Target, a glyoxalase/bleomycin resistance protein/dioxygenase from the Terrabacteria group: MSHPVVHWEITGKNGAQLQEFYAQLFDWQINADNPYQYGRVDTRSDQGINGGIATANEPTNRVTIYVQVADLQATLDKAESLGGKTLMPPMEIPGAVTMALFSDPDGNVTGLIKG

Starting minibinder: SEDDSELFGMAVMFAANIAINPDSPDYKENYQYFKDILEDLLEKAEEEGDEESEEKLRELIEEVEEEIEQ

Here is the predicted structure of the unmutated complex.
């Protein structure tokens, strides 16, 4: 079974500035018309992956990929056997997503989405 | 649908923020953002008549409220 990247996020201290930067650079369509000013990104292509750009209430900027897997816990167990660390065990968010997070052996945060 | 896509990214981001920053001095604010998204999802589930999601979201919102109140 393949494990595609299905979502990505670019977050930082000034999400509006990041949204403007990437929209001007790549002509991405970014819709932040919501109470949270979360920028939903459409790269305007049938190929590739759409994502999000926003302010996060975090001390550091982050670029995070989200990989689709069939079994979140099995993937987390395997990630730990390979030197990773679980950051968020499987969590169901009804109507939106079932997801998990881990860090790889160098500390990069990676997301998992049940699919 | 585009509505699902809008809430999906926000749910992902706010859930991740809580998990990555468990010791943040802003943890109540982080949980409040997550609760707001869950309430939007609950409203959508109610509009769609999705009773299973309604029940699960109400339980999750209660759990998040307990985190805010402690």

All structures and all changes in binding described here were computed, not measured.

## Step 1

The binder swaps Val12→Asn/Asp36→His gave far lower predicted affinity, so the starting sequence remained the working design. Val12 had rested against target Tyr66, Val97 and Met99, while Asp36 had touched target Tyr36 and made a backbone hydrogen bond to it. The variant could not be placed reliably. Putting a polar amide on a greasy patch is a plausible cause, though either swap could have been responsible.

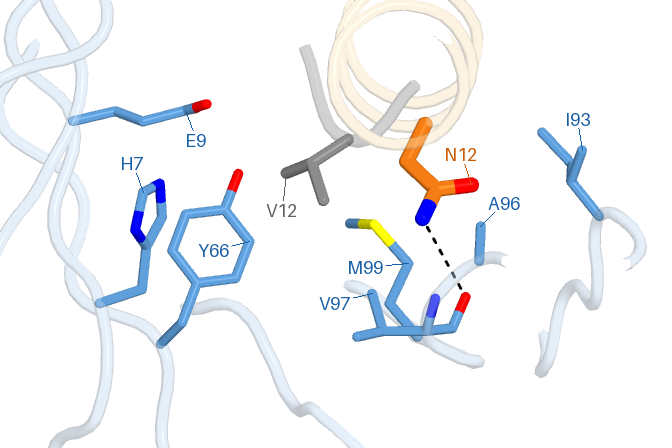
Val12→Asn near target Tyr66, Val97 and Met99, with the old side chain gray, the new one orange and target residues blue. In every panel, a dashed line is a polar contact in that particular model; the text counts only contacts that most of the models share.

## Step 2

With Met10→Tyr/Val12→Trp/Ala19→Trp, the modelled interface deteriorated sharply, and the swaps were dropped. All three sat on the first helix and already touched the target: Met10 at Asn34, Tyr36 and Tyr38, Val12 at its hydrophobic patch, and Ala19 at Met88. No dependable binding position emerged, possibly because the bulky rings kept the helix from settling against the surface.

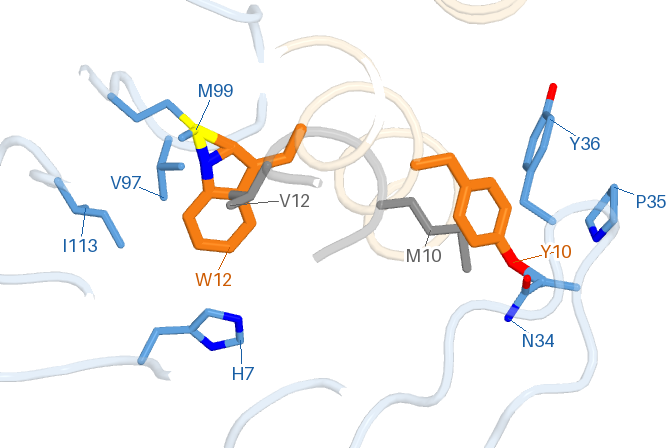
Val12→Trp and Met10→Tyr with target Asn34, Tyr36, Val97 and Met99.

## Step 3

Ala16→Thr/Asn30→Lys/Asp40→Glu left predicted affinity essentially unchanged and was not kept. Ala16 had only grazed the target, whereas Thr16 hydrogen-bonded to its Tyr66 and touched its Leu101. Lys30 traded a hydrogen bond with target Asn57 for a salt bridge with target Glu58, and Glu40 preserved the bond to target Tyr36. New polar contacts must pay for the water they displace, which may explain the lack of a net gain.

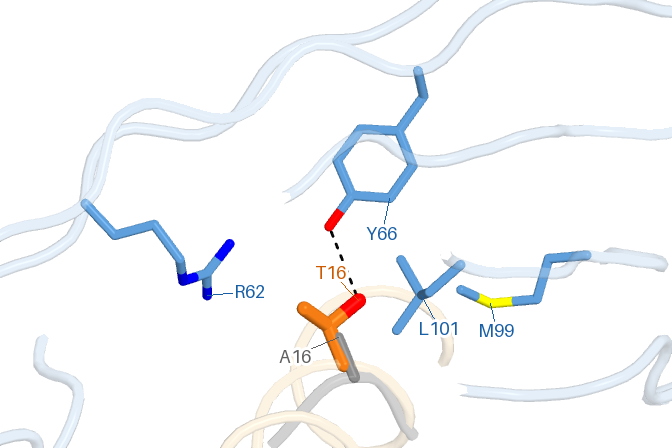
Ala16→Thr with target Arg62, Tyr66, Met99 and Leu101.

## Step 4

Ala19→Ile/Glu69→Asn was predicted to bind more tightly and became the working design. Position 19 touched target Met88 before and after, but isoleucine offers much more nonpolar surface than alanine. Position 69, on the third helix, had no lasting contact in either form, making Ile19 the likelier contributor, although it was not tested alone.

The binder also shifted. Its Asp3 and Glu6 formed salt bridges with target Arg40, Leu7 reached target Asn34, and Phe8 left target His7, Val97 and Ile113. Binder Met13 moved from target Tyr38 and Ala54 to His7, Tyr66, Met99 and Ile113, while Val12 now lay against target Ile93, Ala96 and Val97.

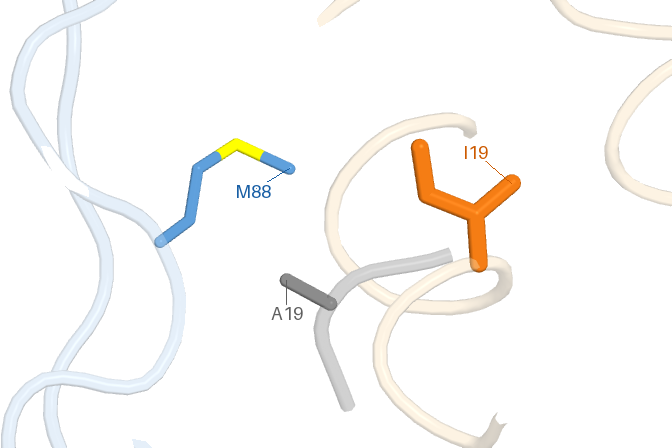
Ala19→Ile beside target Met88, with the old binder laid onto the new pose.

## Step 5

Met10→Leu/Val12→Ile/Asn21→Phe proved far inferior by the score and was discarded. Leu10 kept target Tyr38 but exchanged His7 for Tyr36, and Ile12 moved off target Ile93, Ala96 and Val97 onto Tyr66 and Met99. In the loop, Phe21 lay against target Glu58 and Pro59 but could not replace Asn21's hydrogen bond to target Arg62. The binder shifted and lost the Asp3 and Glu6 salt bridges, so even swaps that look conservative may have disturbed the fit.

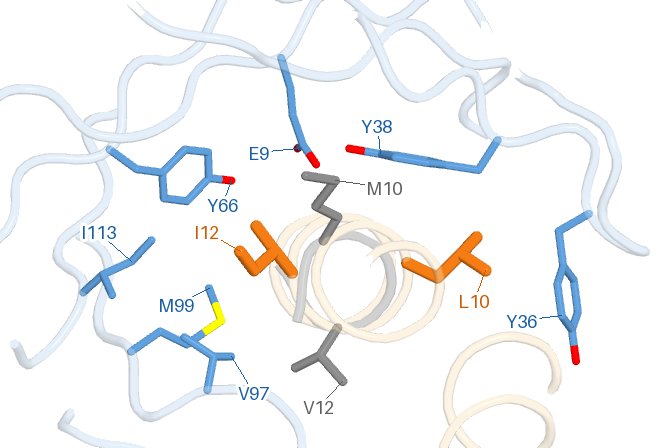
Val12→Ile and Met10→Leu with target Tyr36, Tyr38, Tyr66 and Met99.

## Step 6

Leu7→Asp/Leu41→Phe was predicted to bind much more weakly and was set aside. Leu7 had covered target Asn34, Tyr36 and Arg40, and Leu41, on the second helix, had met target Gly95 and Ala96. No trustworthy complex was obtained. Aspartate might have paired with the arginine, but it gives up leucine's nonpolar surface, and phenylalanine may have been too large so close to the target's backbone.

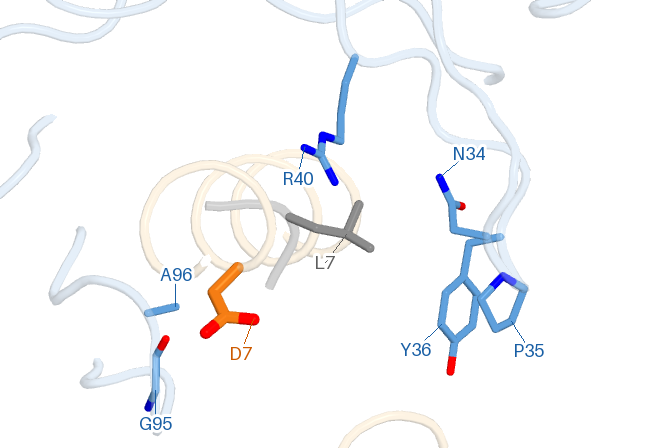
Leu7→Asp with target Asn34, Tyr36 and Arg40.

## Step 7

For Met13→Tyr/Ala16→Ser/Asn21→Phe, predicted affinity was much lower, leaving the working design as it was. Tyr13 abandoned the methionine's site around target Tyr66 and Met99 for Tyr36, Tyr38 and Ala54, and hydrogen-bonded to the target backbone at Thr55. Ser16 replaced alanine's packing against target Met88 and Met99 with bonds to Glu9, Tyr66 and Arg62. Phe21 touched target Glu58 and Arg62 without the former hydrogen bond. The new polar links apparently did not compensate for the displaced packing.

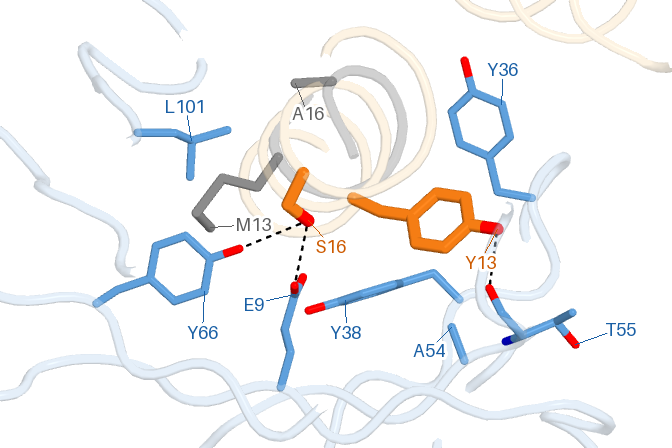
Met13→Tyr and Ala16→Ser with target Glu9, Tyr38, Thr55 and Tyr66, the old binder laid onto the new pose.

## Step 8

The modelled interface deteriorated badly with Leu7→Val/Tyr33→Val/Leu57→Lys, and none was retained. Binder Leu7 and Tyr33 had both leaned on target Tyr36, with Tyr33 also bonding to its backbone, while Leu57 had rested on target Pro94. The variant's placement was too uncertain to read. Shorter side chains at the tyrosine and a charge at the proline could each have weakened the grip.

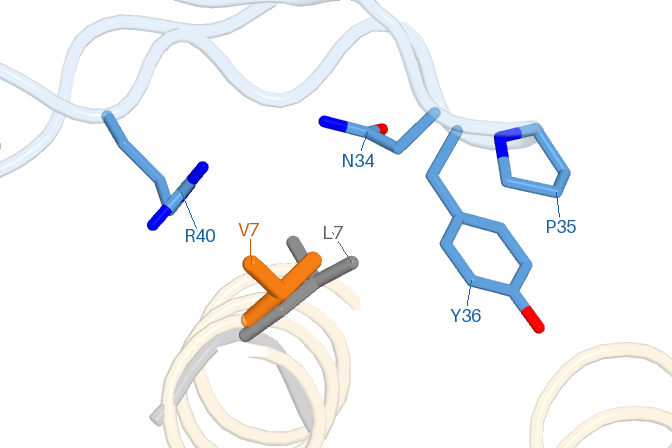
Leu7→Val with target Asn34, Pro35, Tyr36 and Arg40.

## Step 9

Ala16→Ser/Ile19→Ala was predicted to bind worse and was not adopted. Ser16 gave up packing on target Met88 and Met99 for a hydrogen bond to Tyr66, while Ala19 still touched target Met88. Several changes from step 4 reversed: binder Phe8 returned to target His7, Val97 and Ile113, and the Asp3 and Glu6 salt bridges disappeared. That fits a role for Ile19 in holding the newer pose, though the serine could also have moved it.

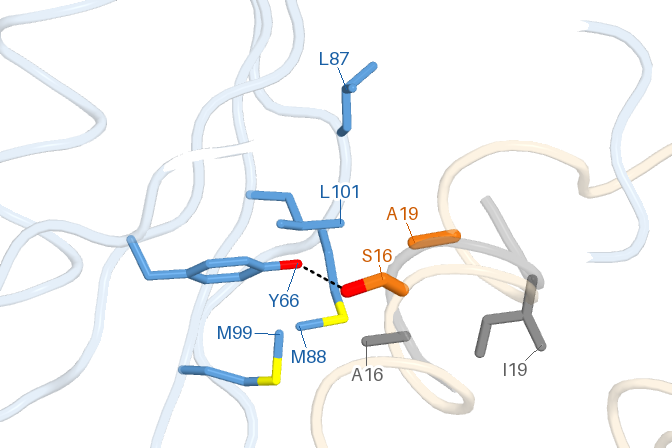
Ala16→Ser and Ile19→Ala with target Tyr66, Met88 and Met99.

## Step 10

With Ser5→Glu/Ile18→Thr/Gln32→Arg, the modelled interface improved, and all three entered the working design. Glu5 packed against target Gly95, which serine had only brushed. Position 18 remained marginal, skimming target Ala56 and now Glu58 and Arg62 too, and position 32 had no persistent contact either way. Elsewhere, binder Ser24, Pro25 and Asp26 gained contacts with target Asn57. A better-seated loop may have helped, but the contacts do not reveal which swap mattered.

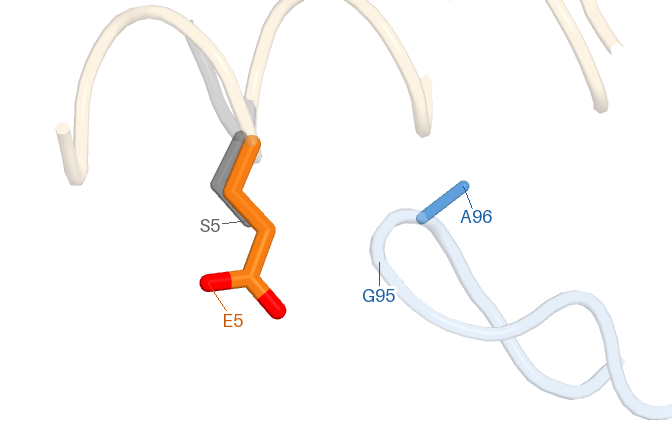
Ser5→Glu with target Gly95 and Ala96.

## Step 11

Val12→Ile/Ile19→Ala came out far inferior by the score and was dropped. Valine had packed against target Ile93, Ala96 and Val97, but the larger isoleucine only skimmed Val97 and Met99. Binder Ala19 and Ile20 both lost target Met88, and the loop's hold on target Asn57 loosened. One reading is that extra bulk at 12 propped the helix up while the short side chain at 19 no longer reached.

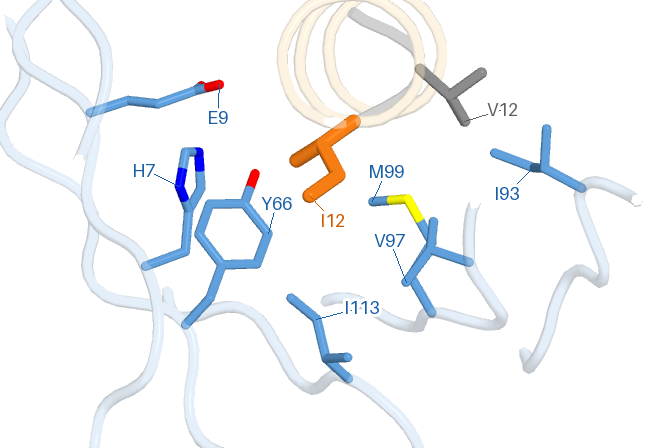
Val12→Ile with target Tyr66, Ile93, Val97 and Met99.

## Step 12

Met13→Tyr/Ala16→Ser/Asp26→Asn lowered predicted affinity, so the working design stood. Tyr13 again moved to target Tyr36, Tyr38, Ala54 and Thr55, and Ser16 again exchanged methionine packing for bonds to target Glu9, Tyr66 and Arg62. Asn26 lost the hydrogen bond and packing that aspartate had with target Asn57. The binder shifted as well, suggesting that the new bonds came at the cost of the established fit.

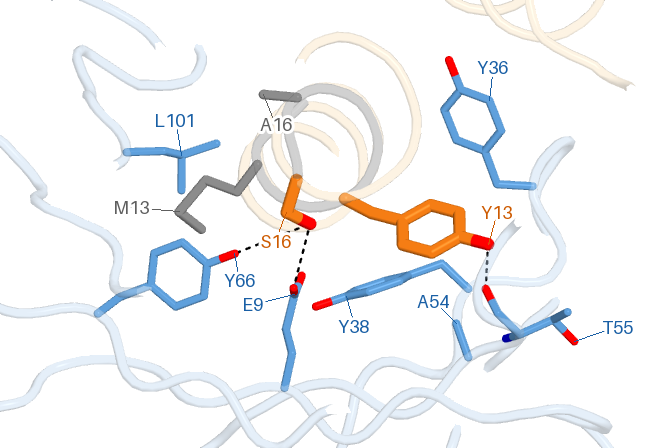
Met13→Tyr and Ala16→Ser with target Glu9, Tyr38, Ala54, Thr55 and Tyr66.

## Step 13

Val12→Ile/Met13→Tyr was predicted to bind far worse and was not kept. Ile12 met target His7, Tyr66, Val97 and Met99, taking over much of Met13's former site, while Tyr13 went to target Tyr38, Ala54 and Thr55. Binder Glu5 replaced Asp3 and Glu6 as the partner of target Arg40. This resembled the starting arrangement of the first helix, and it showed that such a shift did not require Ser16.

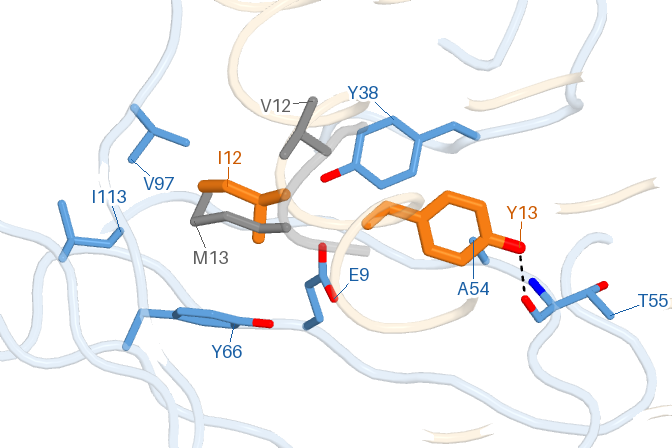
Met13→Tyr and Val12→Ile with target Tyr38, Thr55, Tyr66 and Val97.

## Step 14

After Met10→Leu/Met13→Tyr, the modelled interface deteriorated steeply, and both swaps were discarded. Leu10 exchanged target His7 for Tyr36 while keeping Tyr38. Tyr13 settled by target Tyr38, Ala54 and Thr55, and the Asp3 and Glu6 salt bridges broke again. Flexible, unbranched methionines may follow this surface more easily than a branched side chain or a rigid ring.

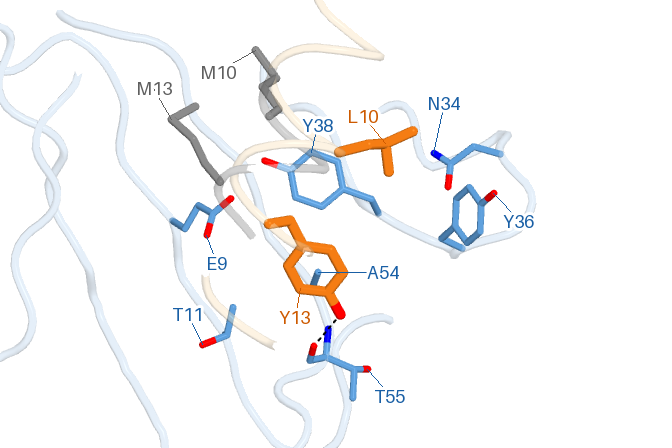
Met13→Tyr and Met10→Leu with target Tyr36, Tyr38, Ala54 and Thr55.

## Step 15

Glu2→Leu/Met13→Tyr/Asp36→Glu was predicted to bind much more weakly and was set aside. Binder positions 2 and 36 had lacked stable contacts; now Leu2 grazed target Asn34 and Glu36 touched target Tyr36. Tyr13 lay against target Thr11, Tyr38, Ala54 and Thr55 in another shifted pose. With its companions replacing no interface residue, tyrosine was the strongest suspect, probably because it did not fit the methionine's site.

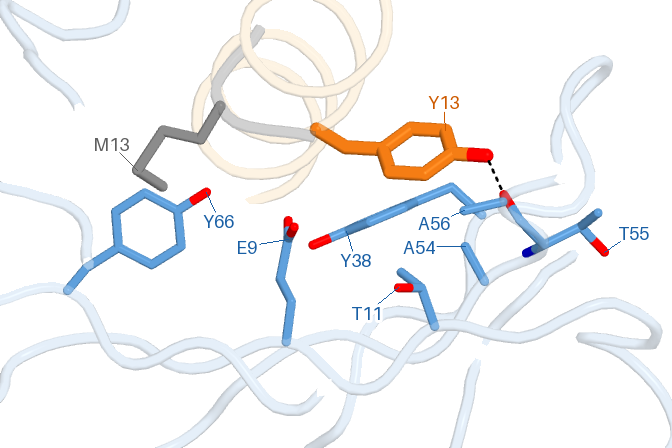
Met13→Tyr with target Thr11, Tyr38, Ala54, Thr55 and Tyr66.

## Step 16

Leu41→Ile/Lys56→Leu/Leu57→Ile gave far lower predicted affinity and was not adopted. Leu41 had met target Gly95 and Ala96, and Lys56 and Leu57 had both rested on target Pro94. The variant had no reliable docking position, so the cause is uncertain. Isoleucine branches closer to the backbone than leucine, which could have upset either these contacts or the binder's own helix packing.

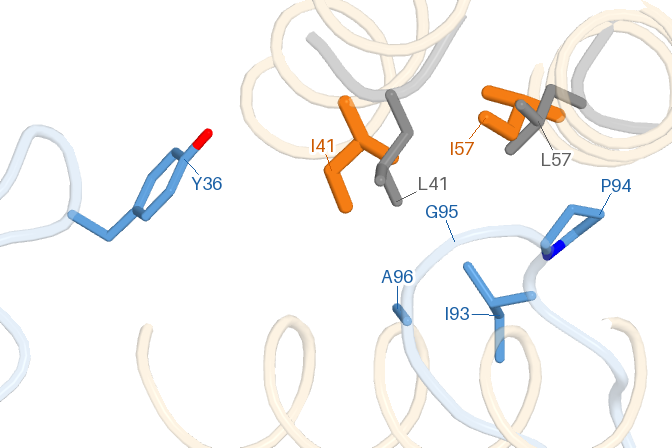
Leu41→Ile and Leu57→Ile with target Pro94, Gly95 and Ala96, the variant laid onto the earlier design's pose.

## The resulting design

The best design came from step 10 and carried Ser5→Glu/Ile18→Thr/Ala19→Ile/Gln32→Arg/Glu69→Asn. It was predicted to bind better than the start, with a confidently modelled interface.

Final sequence: SEDDEELFGMAVMFAANTIINPDSPDYKENYRYFKDILEDLLEKAEEEGDEESEEKLRELIEEVEEEINQ

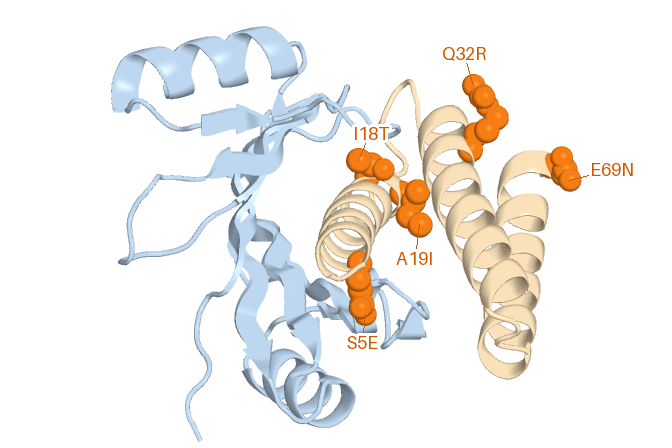
The final complex, with the target pale blue, the binder pale orange and side chains that differ from the start as orange spheres.

## What this target wants

The predictions favor a closely fitted, largely nonpolar first helix across the target's strands. That means compact Val12 against target Ile93, Ala96 and Val97, flexible Met10 and Met13 around target His7, Tyr38, Tyr66 and Met99, and small Ala16 followed by larger Ile19 and Ile20 at target Met88. Aromatic Phe14 covers target Tyr38, Ala54 and Thr55.

Around that core, the favored design surrounds target Tyr36 with Leu7, Phe8, Tyr33 and Ile37, and sets Leu41 and Leu57 against the target's Pro94–Ala96 loop. Polar side chains complete the interface: acidic Asp3 and Glu6 for target Arg40, Asn17 for target Arg62 and Thr64, and Ser24 and Asp26 for target Asn57.

The predictions argue against tyrosine at binder position 13, larger or polar residues at 12, alanine at 19, and replacing the leucines at 7, 41 and 57. Extra hydrogen bonds from position 16 brought no net gain. Because swaps always came in groups, these preferences are inferences, best supported where the same pattern recurred.